A tyrosine stands out on one helical face of the DUF5071 domain-containing protein from Bacillaceae, its aromatic ring surrounded by aliphatic side chains, glutamates and lysines. This protein is our target, and the binder is a 126-residue nanobody. All structures and binding effects described here are computed, and none has been measured.

Target sequence: MPLLPSLLEWIQDMNWPISEEVAELLLTFPKEIVPLIKDVLATNDDVWKYWCLEILVKRLPKELRKEFKVDLIRLVERSTADEKLEELDEIAYEILQMT

Starting nanobody: EVQLVESGGGLVQPGGSLRLSCAASGISISNLALAWYRQAPGKGRELVAGIIVSGSTYYADSVKGRFTISRDNAKNTLYLQMNSLRPEDTAVYYCAAGYFPDTLEELENPDAFDYWGQGTLVTVSS

Computed backbone of the complex, before any changes:
């Protein structure tokens, strides 16, 4: 558990060769990464938010994706201008539509 | 701003028909679970009918065969066709939409819905 926040930082830029492997490792601790991802969503790092949503949240089981409902609805309805430029409203909407 | 606005309620005699509409704005209904609920005076809110994203429909036993839920994605509108109305159908009818409900159990849970209309009154009386 202590290494999970550090591993999450590797998702900030998916240009690194091993970021996909780090994402797969994080997904073996799906419940444990939920609060860590929520912490990322509270930052101003919109690129980091995007990749956490695209690579981690989309791959979580539905019951764990539901934990992000409030966060995702905020992004759809009240994204900042910077969040919209990074397409956070669009990725949040896509995730909400997943079955 | 997401809004659900019901219309079509009114006073009707027993045996009559009404068609309720719920117009959505600020969000597409295409990939939402949708439901009609009703609340009679002194009673709790109850599911009348629901339609999930897959298109499967569900009805309360008290309305089966008399009510039909449908949606028109192009008009972004949910409908409830109510036939053979009875005095017991008298209630305020609410439109609801949510991202996650996909079973009858979830459709019957009001807390599973994310958006609600303000309601339209249906009175069935002689």
């Amino acid at each position: 558990m202590p290494l999970l926040p550090s591993l999450l930082e590797w998702i900030q830029d998916m240009n690194w060769p091993i970021s996909e492997e780090v994402a797969e490792l994080l997904l073996t601790f799906p419940k444990e990464i939920v609060p860590l991802i929520k912490d990322v969503l509270a930052t101003n790092d919109d690129v980091w938010k995007y990749w956490c949503l695209e690579i981690l949240v989309k791959r979580l089981p539905k019951e764990l994706r539901k934990e992000f409902k409030v966060d995702l609805i905020r992004l759809v309805e009240r994204s900042t201008a910077d969040e919209k430029l990074e397409e956070l409203d669009e990725i949040a909407y896509e995730i909400l539509q997943m079955t | 701003e997401v809004q659900l606005v019901e219309s079509g309620g009114g006073l009707v005699q027993p045996g009559g028909s009404l068609r309720l509409s719920c117009a959505a704005s600020g969000i597409s209904i295409s990939n939402l679970a949708l439901a009609w609920y009703r609340q009679a005076p002194g009673k709790g809110r109850e599911l009348v009918a629901g339609i999930i994203v897959s298109g499967s429909t569900y009805y309360a036993d008290s309305v089966k065969g008399r009510f039909t839920i449908s949606r028109d994605n192009a008009k972004n509108t949910l409908y409830l066709q109510m036939n053979s109305l009875r005095p017991e159908d008298t209630a305020v009818y609410y439109c609801a939409a949510g991202y996650f409900p996909d079973t009858l159990e979830e459709l019957e849970n009001p807390d599973a819905f994310d958006y609600w209309g303000q309601g339209t009154l249906v009175t069935v009386s002689s």

Residues are numbered sequentially along each chain, not by an antibody scheme. Each trial makes one or two swaps in the parent sequence, meaning the best design so far.

## Trial 1: Positions 100 and 115

F100M+Y115H gives a predicted interface far better than that of the starting sequence, which has no reliable placement on the target. In the binder's CDR3, flexible Met100 now rests against target Lys69 and Leu96, while His115 hydrogen-bonds to target Glu77. Either swap could be responsible, and both carry forward.

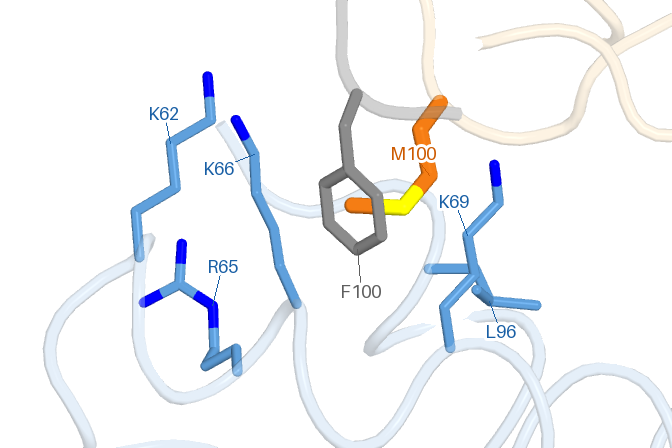
F100M, with the old side chain in gray, the new one in orange, and target residues including Lys69 and Leu96 in blue. Only one of the repeated predictions is pictured each time, with dashes for its possible hydrogen bonds; the text follows the consensus of the predictions, so the two can differ.

## Trial 2: Positions 106 and 112

When E106L+A112Q is modeled, the complex is greatly destabilized. In the parent's CDR3, Glu106 grazes target Lys62 and Lys66, and the Ala112 backbone hydrogen-bonds to target Lys69. The variant has no dependable binding mode, a large loss that these modest contacts do not readily explain.

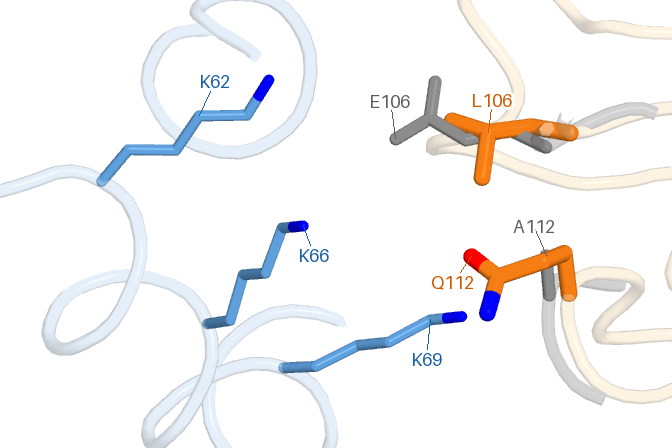
E106L+A112Q with target Lys62, Lys66 and Lys69.

## Trial 3: Position 114

Set against the parent sequence, D114N has far inferior predicted binding. Asp114 in CDR3 forms a salt bridge with target Lys69 and lies against target Ile73, whereas the variant cannot be placed with confidence. Asparagine has nearly the same shape as aspartate, so the missing charge is the likely cause.

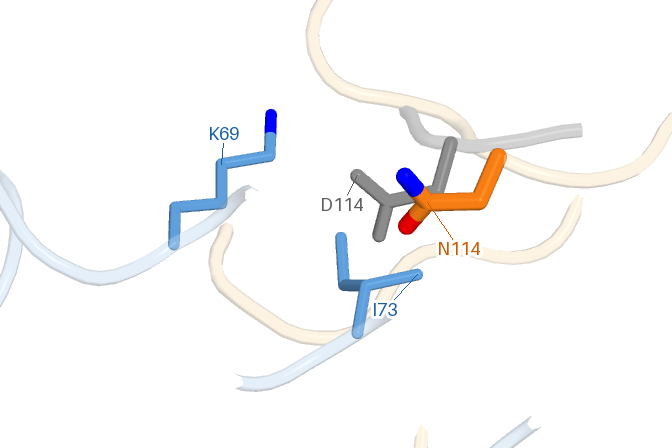
D114N beside target Lys69 and Ile73.

## Trial 4: Positions 32 and 115

L32F+H115Y is expected to bind much more loosely than the parent sequence. The parent's Leu32, in CDR1, only brushes target Tyr93, and its His115 hydrogen-bonds to target Glu77. Like the starting design, which also has Tyr115, the variant lacks a clear pose. That casts suspicion on the tyrosine, although Phe32 may contribute.

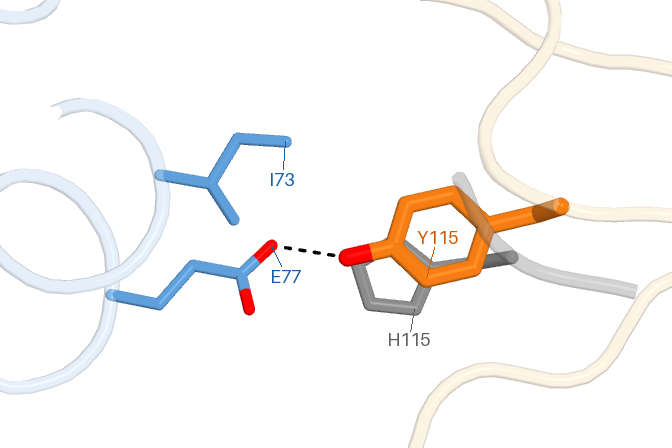
H115Y with target Ile73 and Glu77.

## Trial 5: Positions 27 and 114

The computed interface for I27R+D114E is worse than the parent's. In CDR1, position 27 exchanges a light touch on target Glu77 for packing against Tyr93. Glu114 keeps aspartate's contacts with target Lys69 and Ile73, but binder Tyr99 and Ala112 lose backbone hydrogen bonds. The longer side chains may nudge CDR3 out of place.

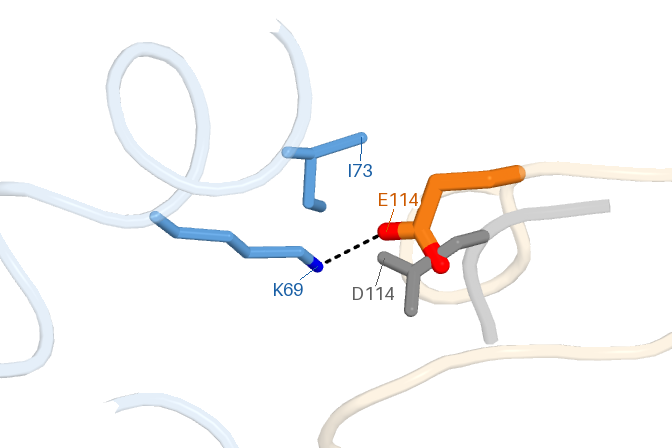
D114E next to target Lys69 and Ile73.

## Trial 6: Position 112

Modeling A112E stabilizes the complex relative to the parent sequence. Glu112 retains alanine's backbone hydrogen bond to target Lys69 and adds a salt bridge to Lys66. Binder Glu106 now pairs with Lys66 too, and Met100 reaches target Lys62. An extra acid plausibly suits this lysine-rich edge, and the swap is kept.

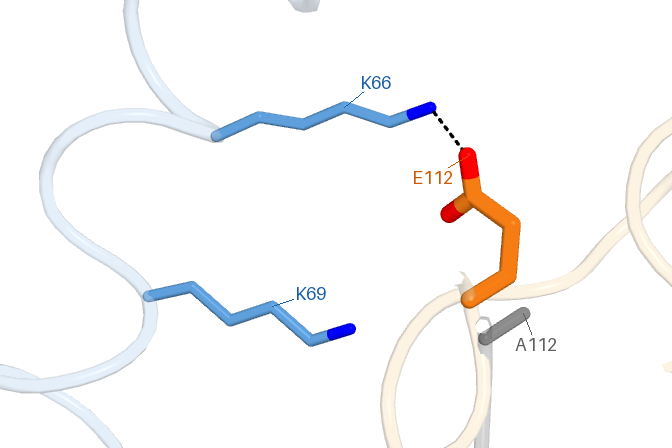
A112E with target Lys66 and Lys69.

## Trial 7: Positions 31 and 99

N31V+Y99R falls far below the parent sequence in predicted binding. The parent's Asn31, in CDR1, hydrogen-bonds to target Tyr93. Its Tyr99, in CDR3, nestles among target Ile73, Val76, Glu77, Tyr93 and Leu96, with a hydrogen bond to Glu77 and a backbone one to Gln97. No convincing pose remains. Arginine probably fits this largely nonpolar patch poorly, but neither swap is tested alone.

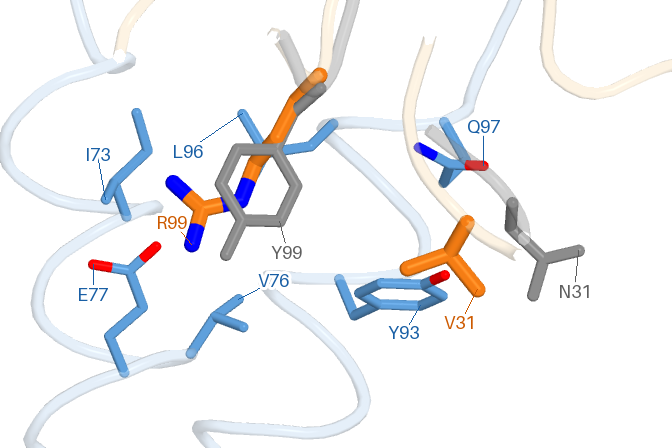
N31V+Y99R laid onto the parent's pose, with target residues including Glu77, Tyr93 and Leu96.

## Trial 8: Positions 99 and 114

The prediction for Y99D+D114G is much looser binding than the parent's, with no trustworthy placement. Aspartate replaces the broad ring of binder Tyr99 and would put negative charge near target Glu77. Glycine removes the side chain that pairs with target Lys69. Either change could be costly.

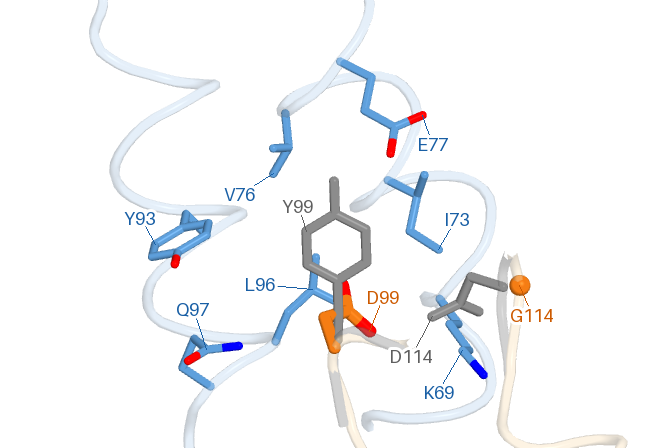
Y99D+D114G laid onto the parent's pose, with target residues including Lys69, Ile73 and Glu77.

## Trial 9: Positions 31 and 106

N31R+E106A yields a better modeled interface than the parent sequence. Where Asn31 offers only a hydrogen bond to target Tyr93, Arg31 lies against that residue, makes a backbone hydrogen bond with it, and forms a salt bridge with target Glu90.

Ala106 gives up salt bridges to target Lys62 and Lys66, and binder Glu112 loses its bonds to Lys66 and Lys69. The gain in CDR1 appears to outweigh these losses, and both swaps carry forward.

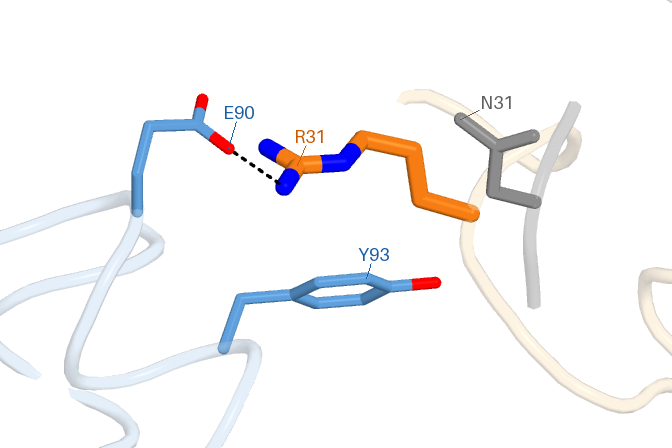
N31R with target Glu90 and Tyr93, the old binder laid onto the new pose.

## Trial 10: Positions 31 and 114

With R31Q+D114Y, the modeled complex is less stable than the parent's. Gln31 preserves the contacts with target Tyr93 but not the salt bridge to Glu90. Tyr114 still touches target Ile73, while the pairing with Lys69 passes to binder Glu112. Retained packing seemingly cannot make up for the two missing charges.

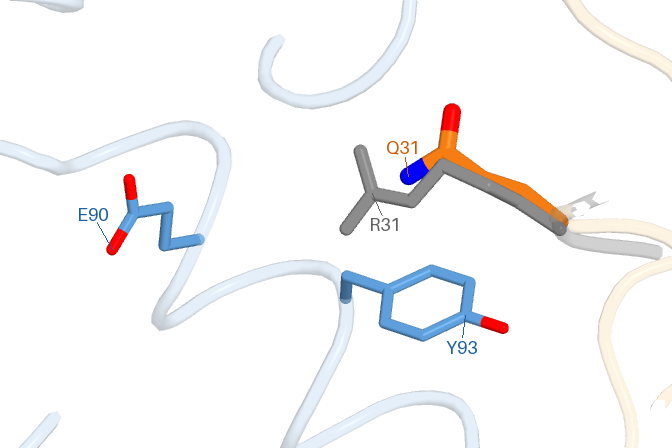
R31Q beside target Glu90 and Tyr93.

## Trial 11: Position 31

Compared with the parent sequence, R31N is inferior in predicted binding. Asn31 hydrogen-bonds to target Tyr93 but lacks arginine's packing there and its salt bridge to Glu90. A new bridge from binder Asp102 to target Lys62 does not compensate. This single reversion isolates the value of Arg31, which probably lies in its reach and charge.

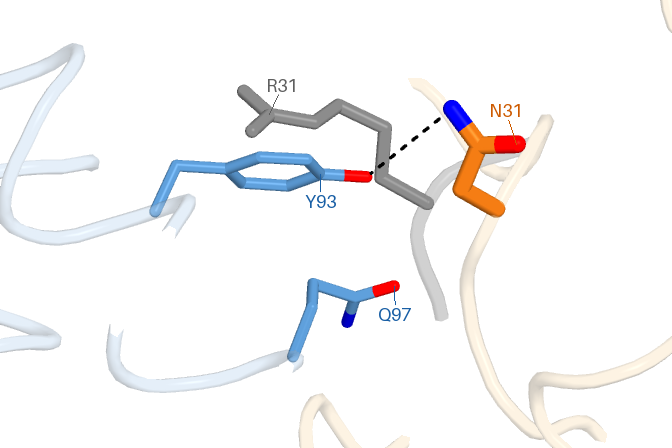
R31N with target Tyr93 and Gln97, the old binder laid onto the new pose.

## Trial 12: Positions 31 and 99

R31N+Y99V is predicted to hold the target far more loosely than the parent sequence, and no reliable pose emerges. R31N alone costs less, so the extra damage points to Y99V. Valine is hydrophobic, but it is probably too short to span target Ile73, Val76, Tyr93 and Leu96, and it has no hydroxyl for Glu77.

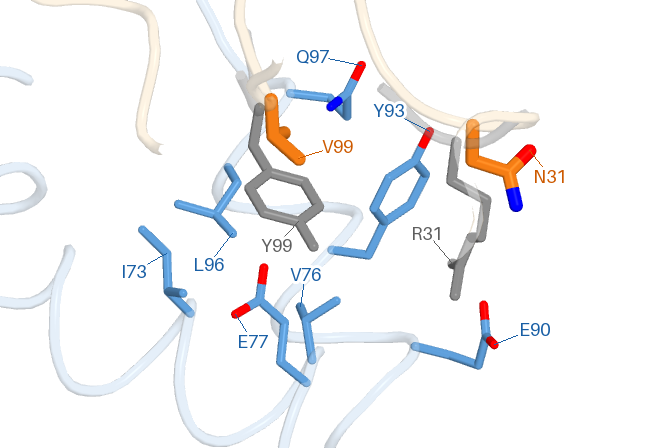
R31N+Y99V laid onto the parent's pose, with target residues including Glu77, Glu90 and Tyr93.

## Trial 13: Position 114

For D114G, the computed interface is far worse than the parent's. Gly114 makes no lasting contact, losing both the salt bridge to target Lys69 and the packing against Ile73. Binder Glu112 and the Tyr99 backbone engage Lys69 instead, which suggests that simply giving this lysine a partner is not enough.

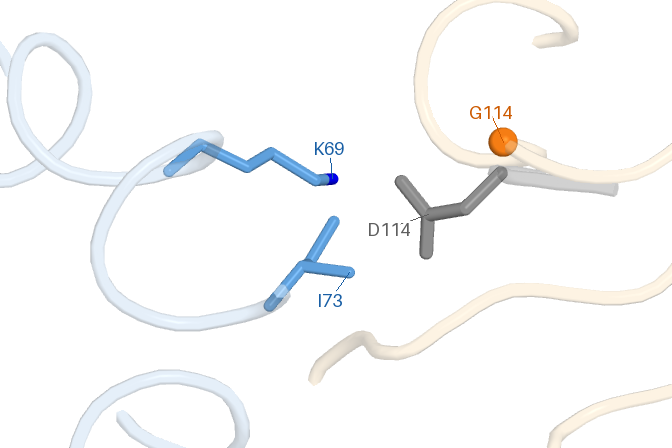
D114G with target Lys69 and Ile73.

## Trial 14: Positions 101 and 114

Introducing P101L+D114F into the parent sequence destabilizes the modeled complex. Neither proline nor leucine at CDR3 position 101 holds a target contact. Phe114 loses the salt bridge but leans on target Lys69 and Ile73. That packing may explain why the penalty is smaller than with glycine.

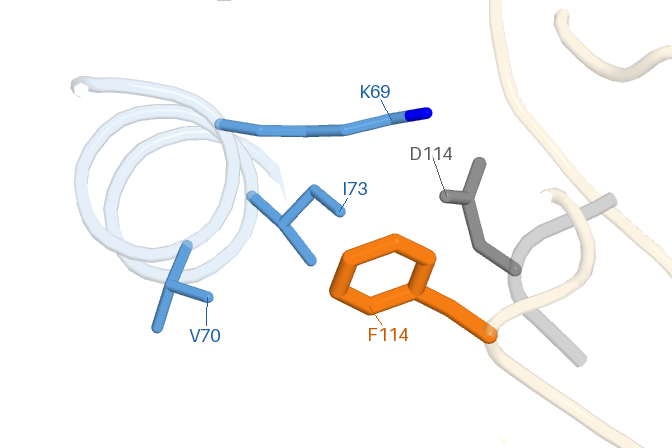
D114F among target Lys69, Val70 and Ile73.

## Trial 15: Positions 27 and 114

I27H+D114E ranks below the parent sequence in predicted binding. His27 keeps isoleucine's contact with target Glu77 and adds Val76, while Glu114 preserves the salt bridge to target Lys69 and the packing against Ile73. The contacts do not explain the decline. Both trials containing D114E lose ground, but neither isolates it.

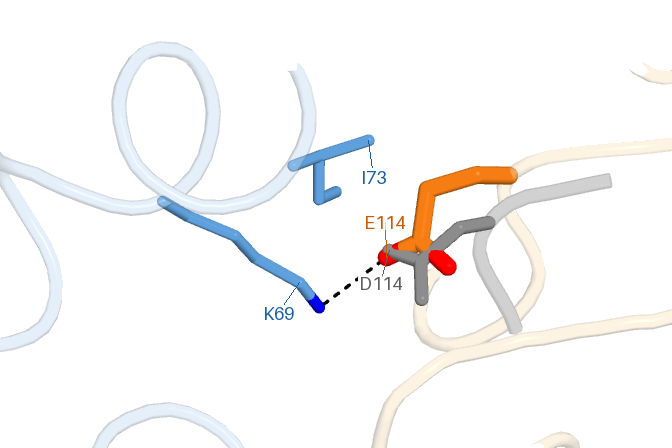
D114E with target Lys69 and Ile73.

## Trial 16: Positions 53 and 99

Expect V53Y+Y99H to bind much less tightly than the parent sequence. Position 53, in CDR2, only skims target Tyr93 before and after. His99 keeps the hydrogen bond to target Glu77 and still meets Val76 and Leu96, but no longer packs against Ile73, Glu77 or Tyr93. The smaller ring's reduced coverage is the likelier cause.

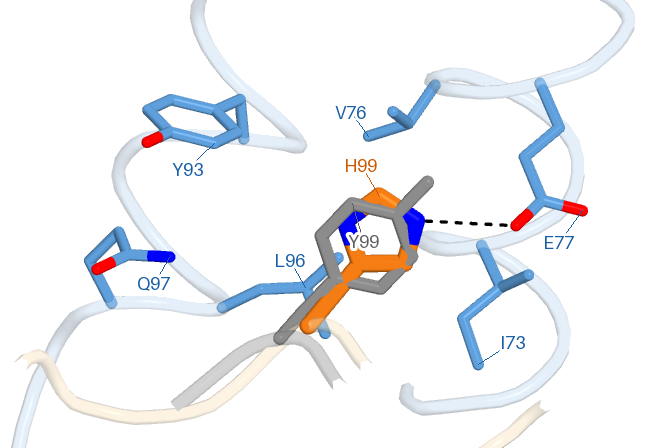
Y99H with target Ile73, Val76, Glu77, Tyr93, Leu96 and Gln97.

## Trial 17: Positions 31 and 100

The predicted interface for R31N+M100G is far poorer than the parent's, with no well-defined pose. The drop exceeds that from removing Arg31's contacts with R31N alone, implicating M100G. Because the parent's Met100 only grazes target Leu96, glycine may do its harm by making CDR3 too flexible.

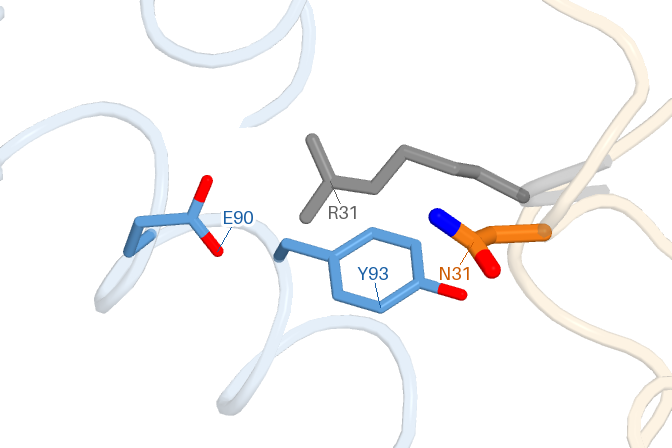
R31N laid onto the parent's pose, with target Glu90 and Tyr93.

## Trial 18: Positions 31 and 101

When R31F+P101L is modeled, the complex is much less stable than the parent's. Phe31 rests against target Tyr93 and Gln97 but cannot pair with Glu90, and Leu101 gains only a faint contact with target Lys69. The binder shifts, and its Tyr99 loses target Val76 and Tyr93. Arginine's polar contacts may help set the binder's orientation.

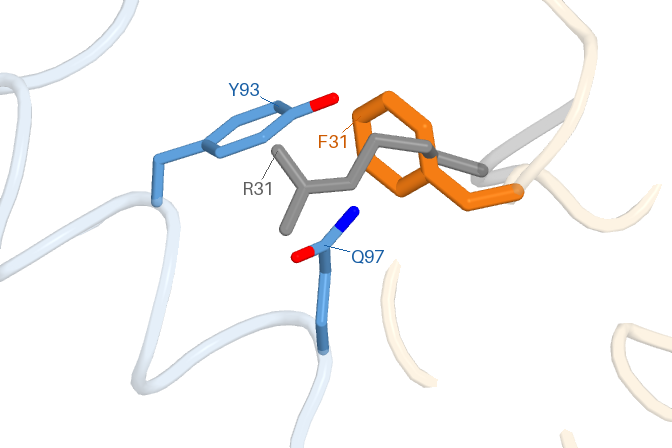
R31F with target Tyr93 and Gln97, the old binder laid onto the new pose.

## Trial 19: Positions 27 and 101

Against the parent sequence, I27R+P101I shows far inferior computed binding. Position 27 moves from target Glu77 to Val76 and Tyr93, while position 101 still has no stable contact. Binder Arg31 loses its salt bridge to target Glu90 and its backbone bond to Tyr93, and binder Tyr99 loses Val76. Arg27 may crowd these neighbors, or removing proline may reshape CDR3.

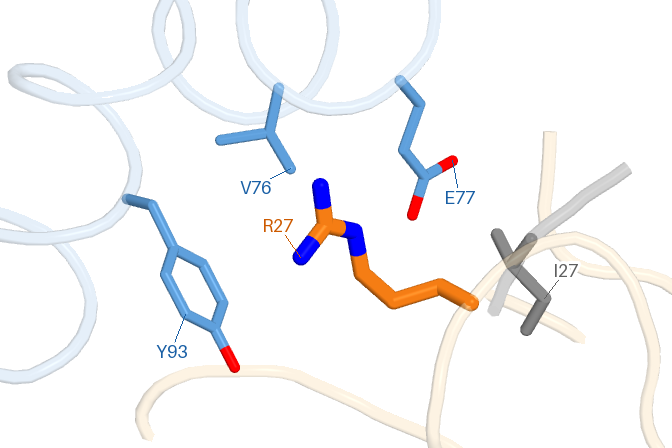
I27R with target Val76, Glu77 and Tyr93.

## The best design and what the target wants

The best design is the trial 9 variant, which carries N31R+F100M+E106A+A112E+Y115H. Its predicted binding is far better than that of the start, and its interface is modeled with moderate confidence.

Final sequence: EVQLVESGGGLVQPGGSLRLSCAASGISISRLALAWYRQAPGKGRELVAGIIVSGSTYYADSVKGRFTISRDNAKNTLYLQMNSLRPEDTAVYYCAAGYMPDTLEALENPDEFDHWGQGTLVTVSS

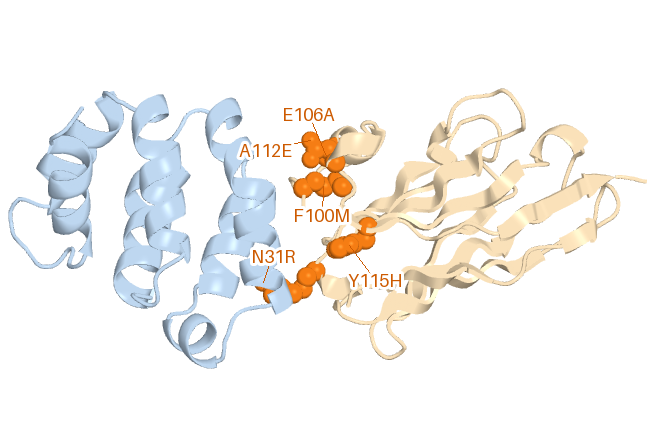
The whole final complex, with the target in pale blue, the binder in pale orange, and side chains that differ from the start as orange spheres.

The predictions favor a large aromatic ring flanked by two salt bridges. Tyrosine at binder position 99 covers target Ile73, Val76, Tyr93 and Leu96 and hydrogen-bonds to Glu77. Arginine at binder position 31 lies against target Tyr93 and reaches Glu90, while aspartate at binder position 114 pairs with target Lys69 and touches Ile73. Target Glu77 also receives a hydrogen bond from binder His115 and packing from Ile27 and framework Val2.

In supporting roles, the models favor methionine at binder position 100 and glutamate at 112, although the latter's salt bridge does not persist in the final pose. They disfavor smaller or charged residues at 99, neutral residues at 31 or 114, and glycine at 100. Glutamate at 114, tyrosine at 115 and replacements for Ile27 or Pro101 also look unpromising, though that evidence comes only from paired swaps.